# Mutating a minibinder against pectate lyase

The target is a bacterial pectate lyase: MKTVWCAQHDPVSYAPKGARAYALPSRSGNESVGIVTFLMTRSQTTEVKVAVRAAIAWYKKSTVKVANTAYVNRPSGNTNDSYNPIQIKAGSIMWYRFYDLNEDKGIFSDRTGSMFYSIMDIEAERRYGYEWGGNYGTKLFTYSDSVGY

The starting binder has 64 residues: MSEAEFRQLERDLRDQLRRQYPDIRVDDDEIERVMDRYRREHGGDPNFPVNLVVYVVGWFLSRR

The predicted pose of the binder on its target:
């Protein structure tokens, strides 16, 4: 069972689907937080509990968390195309925006439609025009704790 | 799920989508149609709110 949902889902088939060239079929590190927190507000049926608990567990996996790492957008006006937004930062935890469907591995894409495992391999326009990581799991854990999940 | 419960779920989901994704327009009539489409295509009594929520969120996020 998938523990995290794709950001670009095909509503007819429920299969992961690329909605734009840079949003390949993938597990979402960001959009899944919104889905999980909404489900926490619903009647806690077996199906809902299983889905919520599985998602929380997934965000906690050492293979999913990127320890001592922060996503730092290139400053406005900076034109350095060698700037890497994924940076070492002691005590910070990062999650990728998108994960491979089969492995706990961050993925990146650009307008060519190809999938890459390094942010520095995609076109600069997409690299700096999108947030490919963030503190998504921390937001989920904060909410989860606040509602007693 | 009763019709009243289904419409309450729709309103709650609409409100959350608007809060979480303020740059995506979530029209009252559109979310109603999307909710109804799910129910029509996947059974008349959606006892599985997880799949419904994923379906609806996916629909609106595909517009980004």
């Amino acid at each position: 069972m998938k523990t995290v949902w794709c950001a670009q889902h095909d509503p007819v088939s429920y299969a992961p689907k690329g909605a734009r060239a840079y949003a390949l079929p993938s597990r979402s590190g960001n959009e899944s937080v919104g889905i999980v927190t909404f489900l926490m507000t619903r009647s806690q049926t077996t199906e809902v509990k299983v889905a919520v608990r599985a998602a929380i567990a997934w965000y906690k996996k050492s293979t999913v968390k990127v320890a001592n790492t922060a996503y730092v957008n290139r400053p406005s006006g900076n034109t350095n195309d060698s700037y890497n937004p994924i940076q070492i930062k002691a005590g910070s935890i990062m999650w990728y925006r998108f994960y491979d469907l089969n492995e706990d591995k961050g993925i990146f894409s650009d307008r060519t439609g190809s999938m890459f495992y390094s942010i520095m391999d995609i076109e600069a326009e997409r690299r700096y025009g999108y947030e490919w990581g963030g503190n998504y799991g921390t937001k989920l854990f904060t909410y989860s704790d606040s509602v007693g999940y | 799920m009763s019709e009243a419960e289904f419409r309450q779920l729709e309103r709650d989901l609409r409100d959350q989508l608007r809060r979480q994704y303020p740059d995506i327009r979530v029209d009252d009539d559109e979310i109603e149609r999307v909710m109804d489409r799910y129910r029509r295509e996947h059974g008349g009594d959606p006892n599985f709110p997880v799949n419904l929520v994923v379906y609806v969120v996916g629909w609106f996020l595909s517009r980004r």

All structures and effects on binding here are a model's predictions, not measurements.

## Across the binding face

Problem: Estimate whether H42V, V50R and R63W together improve, impair or maintain binding.

Solution: They likely impair it severely, and no reliable pose emerges. Binder H42 had hydrogen-bonded to target Y14, V50 had nestled among target W5, L39, V48 and A51, and R63 had only grazed target R20. Placing a charge in V50's hydrophobic pocket is a plausible cause, though the effects cannot be separated. The starting design remains the current lead.

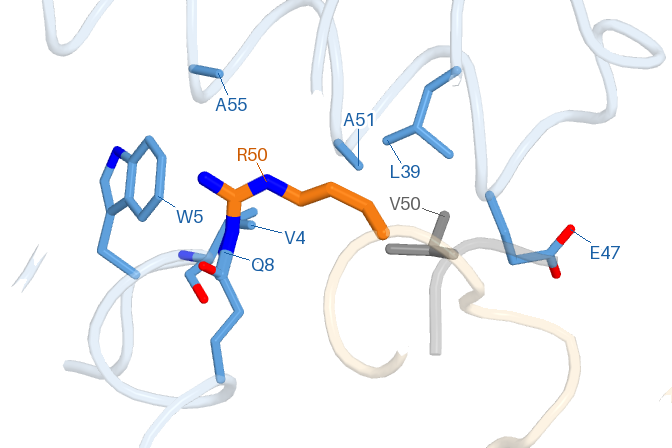
V50R near target W5, L39 and A51, with the old side chain gray, the new one orange and target residues blue. Throughout, dashed lines are the polar contacts of just the one model drawn; a bond that most other predictions lack is treated as absent in the text.

Problem: Should the I24V candidate bind better or worse than the current lead?

Solution: Neither; predicted binding is about the same. This binder loop position makes no lasting target contact with either side chain, so losing a methyl group probably matters little. I24 stays.

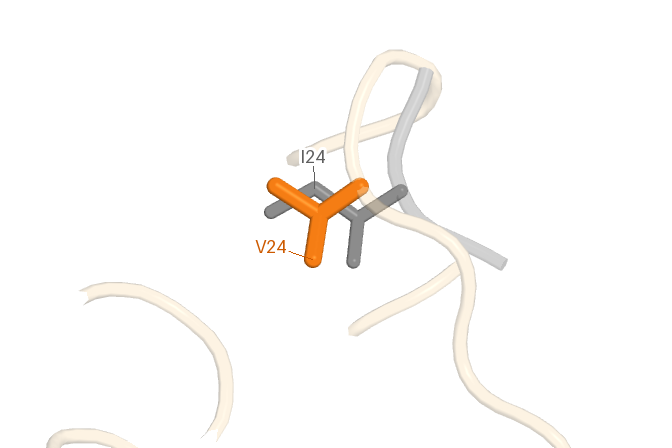
I24V, with no target residue near enough to draw.

Problem: Which should bind more tightly, the current lead or a candidate with Q16V, R37L and V54I?

Solution: The current lead, by a wide predicted margin. Binder Q16 had hydrogen-bonded to the backbone of target G34 and leaned on F38, R37 had brushed target V12, and V54 had fitted against target W5, H9 and I35. Isoleucine might crowd that site, but the candidate has no dependable pose to reveal the cause.

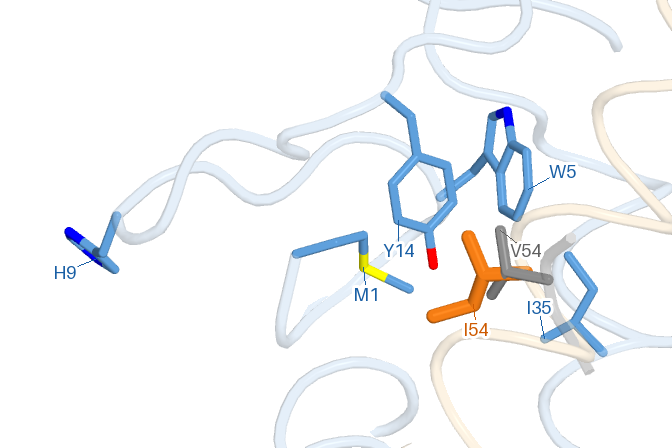
V54I beside target W5, H9 and I35.

Problem: Would Q16T, Y21N and Y55F together strengthen the binder's grip?

Solution: Yes, the predicted grip strengthens, and this becomes the current lead. Binder T16 still meets target F38 but gives up the hydrogen bond to G34. N21 loses a faint contact with target E31, and F55 keeps target P11 but leaves Y14. These losses do not explain the gain, and no single mutation can be credited.

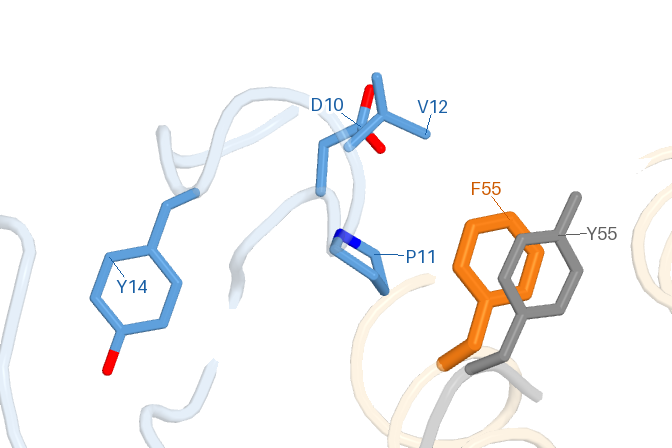
Y55F beside target P11, V12 and Y14.

Problem: Is binding enhanced by W59F?

Solution: No, it is predicted to be essentially unaltered. In the current lead, binder W59 has no stable target contact, whereas phenylalanine rests on target P11. Aromatic rings pair well with proline, but this contact apparently adds little. W59 stays.

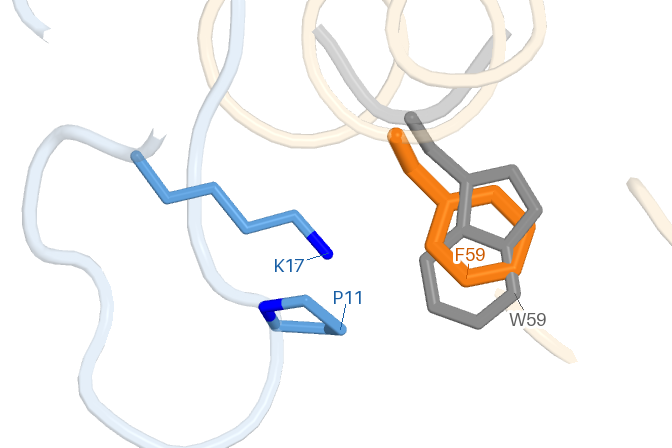
W59F near target P11 and K17.

## Helix 1 and the loop after it

Problem: Estimate whether T16W improves, impairs or maintains binding.

Solution: It likely improves binding and is carried forward. Threonine touched only target F38, while tryptophan covers both G34 and F38. Glycine's lack of a side chain probably leaves room for the broad ring to lie against the target helix. The pose shifts, and binder F55 loses target P11.

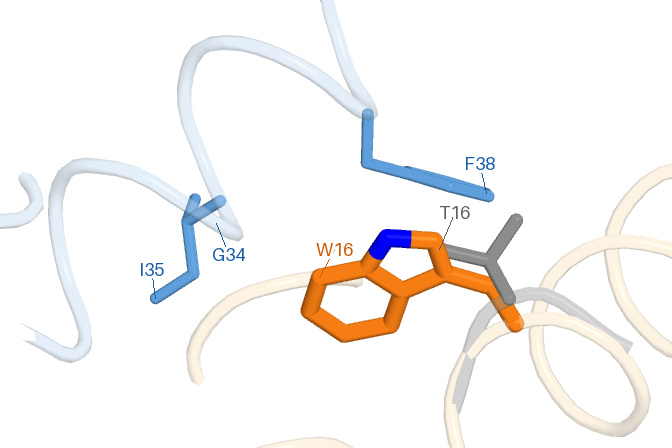
T16W beside target G34, I35 and F38.

Problem: Should the L13D candidate bind better or worse than the current lead?

Solution: Far worse, by prediction, with no trustworthy pose. Binder L13 had pressed against target F38 from helix 1. Aspartate is short, charged and costly to take out of water, which probably makes it a poor partner for that ring. L13 stays.

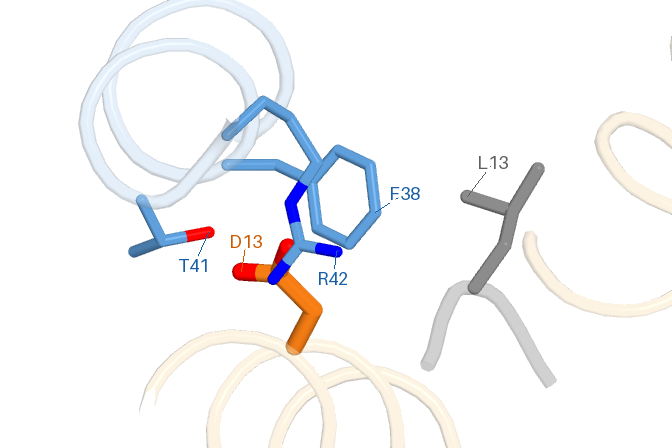
L13D, overlaid on the earlier design's pose, near target F38, T41 and R42.

Problem: Which should bind more tightly, the D12I candidate or the current lead?

Solution: The current lead is strongly favored in the prediction, and the candidate finds no convincing pose. Binder D12 lay against target F38 and R42, forming a salt bridge with the arginine. Isoleucine cannot pair with that charge, suggesting that this position needs more than hydrophobic bulk.

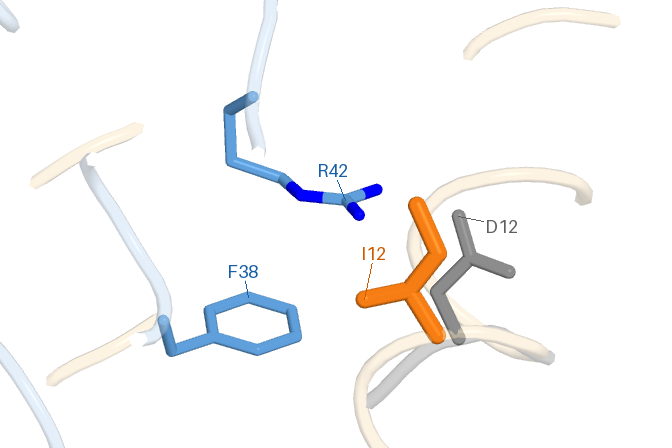
D12I, overlaid on the earlier design's pose, beside target F38 and R42.

Problem: Would N21Y strengthen the binder's grip?

Solution: Yes, a firmer grip is predicted, giving a new current lead. This restores the binder loop's original tyrosine, which skims target E31 where asparagine had no steady partner. So light a touch hardly explains the gain, though the accompanying shift in pose may contribute.

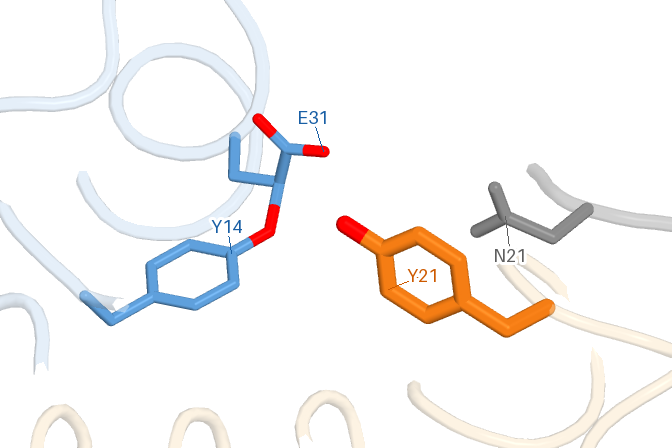
N21Y near target Y14 and E31.

## Helix 3 and the loop before it

Problem: Is binding enhanced by L61G?

Solution: No, predicted binding is greatly diminished. Binder L61 rested against target E31, and glycine loses that contact. The pose moves, and binder V54 picks up target I35 without making up the loss. Leucine's reach probably matters, and glycine may also loosen helix 3. L61 stays.

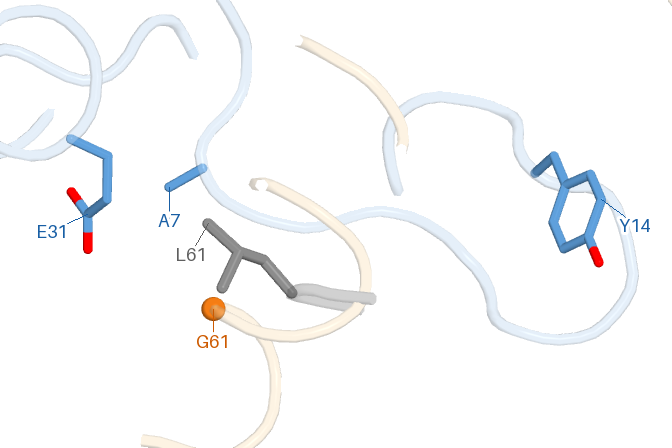
L61G near target A7, Y14 and E31.

Problem: Estimate whether F55Q improves, impairs or maintains binding.

Solution: It likely maintains binding. Binder F55 has no persistent target contact in the current lead, and glutamine only brushes target H9 and Y14. Binder P49 also loses target V48. Position 55 seems to tolerate a polar side chain, but F55 is retained.

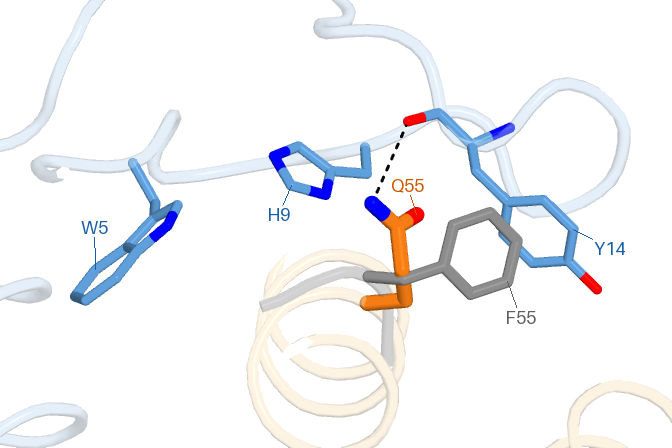
F55Q near target W5, H9 and Y14.

Problem: Should a candidate with P46E, V54E and L61A bind better or worse than the current lead?

Solution: Much worse, the prediction says, so it is dropped. Binder E46 loses proline's slight contact with target E47. E54 trades packing on target W5 for a hydrogen bond to the backbone of target C6, and A61 no longer reaches target E31. The pose shifts, moving binder P49 from target V48 to E47. Shortening residue 61 echoes L61G, but a charge at hydrophobic position 54 could also hurt.

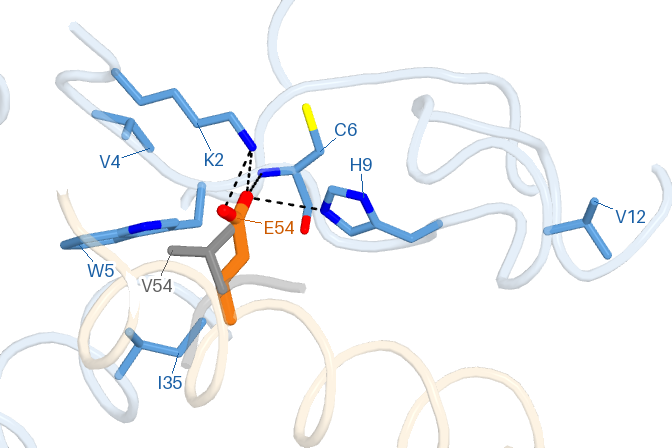
V54E near target W5, C6 and I35.

Problem: Which should bind more tightly, the W59Q candidate or the current lead?

Solution: Neither; their predicted binding looks equivalent. Binder W59 had no steady partner, and glutamine merely grazes target H9. Together with W59F, this suggests that little depends on this side chain. W59 stays.

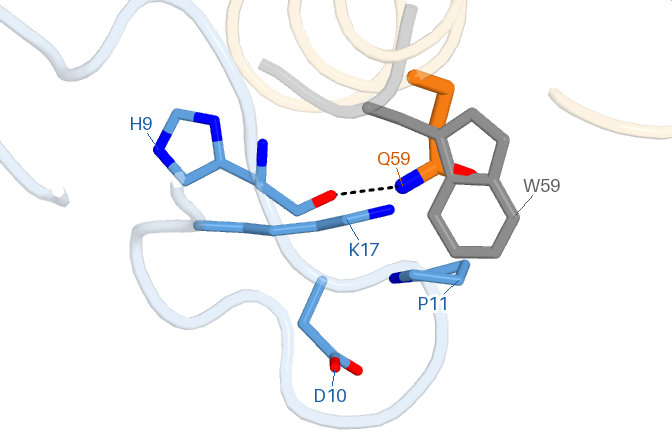
W59Q near target H9, P11 and K17.

Problem: Would P46N strengthen the binder's grip?

Solution: No, predicted binding stays roughly where it was. Both residues just skim target E47 from the binder's loop. Binder L61 gains a backbone hydrogen bond to target Q8 while binder P49 loses target V48, changes that may offset each other. P46 stays.

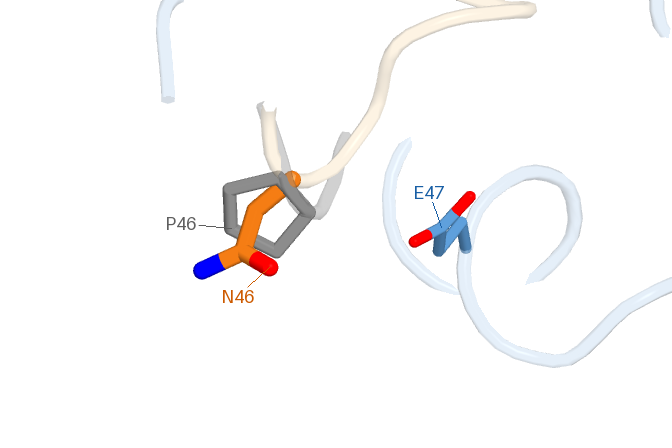
P46N beside target E47.

## Around target F38 and R42

Problem: Is binding enhanced by L13I, V53E and F55L together?

Solution: No, it is predicted to diminish, and the current lead stands. Binder I13 keeps target F38, E53 keeps target F38 and L39 while adding a salt bridge to R42, and L55 gains target H9. As the pose shifts, binder W16, V54 and V57 gain target T37, I35 and F38 respectively. However, binder L9 and D12 lose target F38, and P49 loses target V48. The new bridge may not repay the cost of a carboxylate beside hydrophobic residues, though no mutation is isolated.

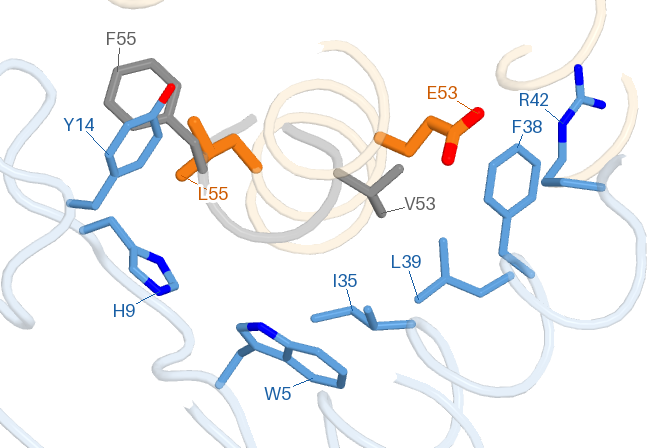
V53E and F55L near target H9, F38, L39 and R42.

Problem: Estimate whether P49L improves, impairs or maintains binding.

Solution: It likely improves binding, and the candidate becomes the current lead. Binder P49 sat against target V48, whereas leucine only lightly touches target R42 and V48. The contacts do not account for the gain; replacing proline may let the start of helix 3 settle more favorably.

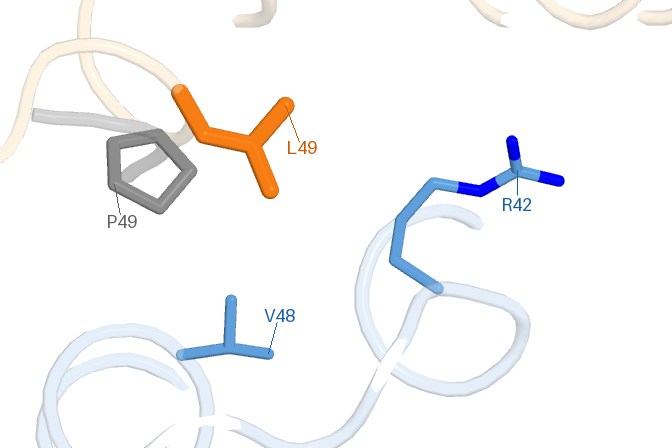
P49L near target R42 and V48.

Problem: Should a candidate with L9A, D12E and F48Y bind better or worse than the current lead?

Solution: Predicted binding drops sharply, so the current lead is kept. Binder A9 only grazes target F38 and R42, where leucine had lain firmly on F38. E12 preserves the salt bridge to target R42 but moves its packing from R42 to F38. Binder residue 48 goes from brushing target E47 to forming a backbone hydrogen bond with it. Lost leucine packing is a plausible cause, but the other mutations could contribute.

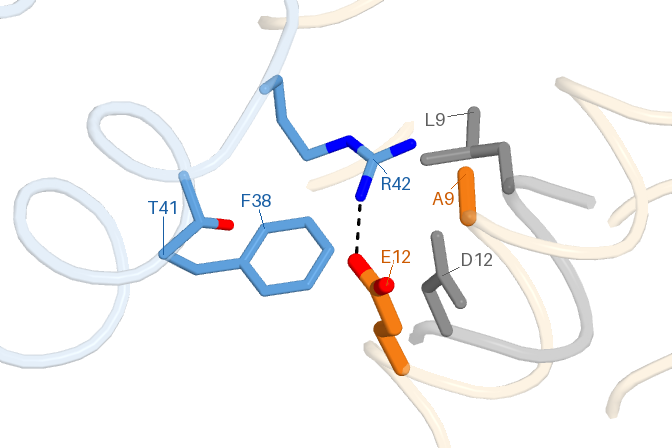
D12E and L9A near target F38, T41 and R42.

## The whole interface

The best design carries Q16W, P49L and Y55F relative to the start. It has a confidently modelled interface and is predicted to bind far better.

Its sequence is: MSEAEFRQLERDLRDWLRRQYPDIRVDDDEIERVMDRYRREHGGDPNFLVNLVVFVVGWFLSRR

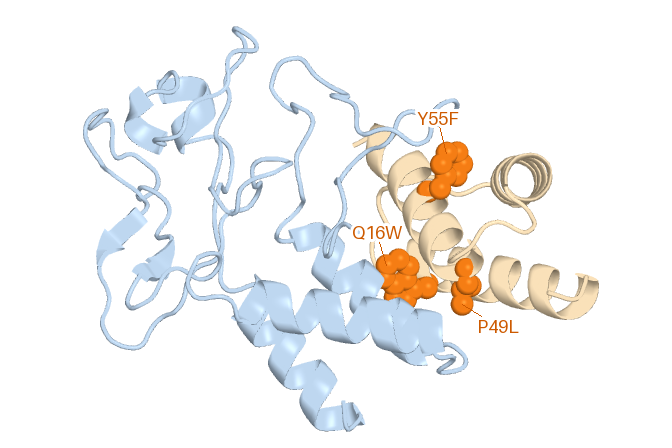
The final complex, with the target pale blue, the binder pale orange and side chains that differ from the start as orange spheres.

The predictions favor hydrophobic cover around target F38, supplied by binder L9, L13 and V53, with a large aromatic at position 16 extending over target G34. Alongside, they favor an acidic residue at binder position 12, best supported as aspartate, paired with target R42.

On helix 3, the modelled interface uses binder V50, V53, V54 and V57 to cover target W5, I35, L39 and A51. Leucine is favored at binder position 61, against target E31, as are leucine at 49 and tyrosine at 21, for less clear reasons. Binder positions 55 and 59 look permissive, although both meet target P11 in the final model.

The predictions argue against aspartate at binder position 13, removing the charge at 12, and glycine at 61. Charges at 50, 53 or 54 and alanine at 9 also look risky, though that evidence comes only from combined mutations.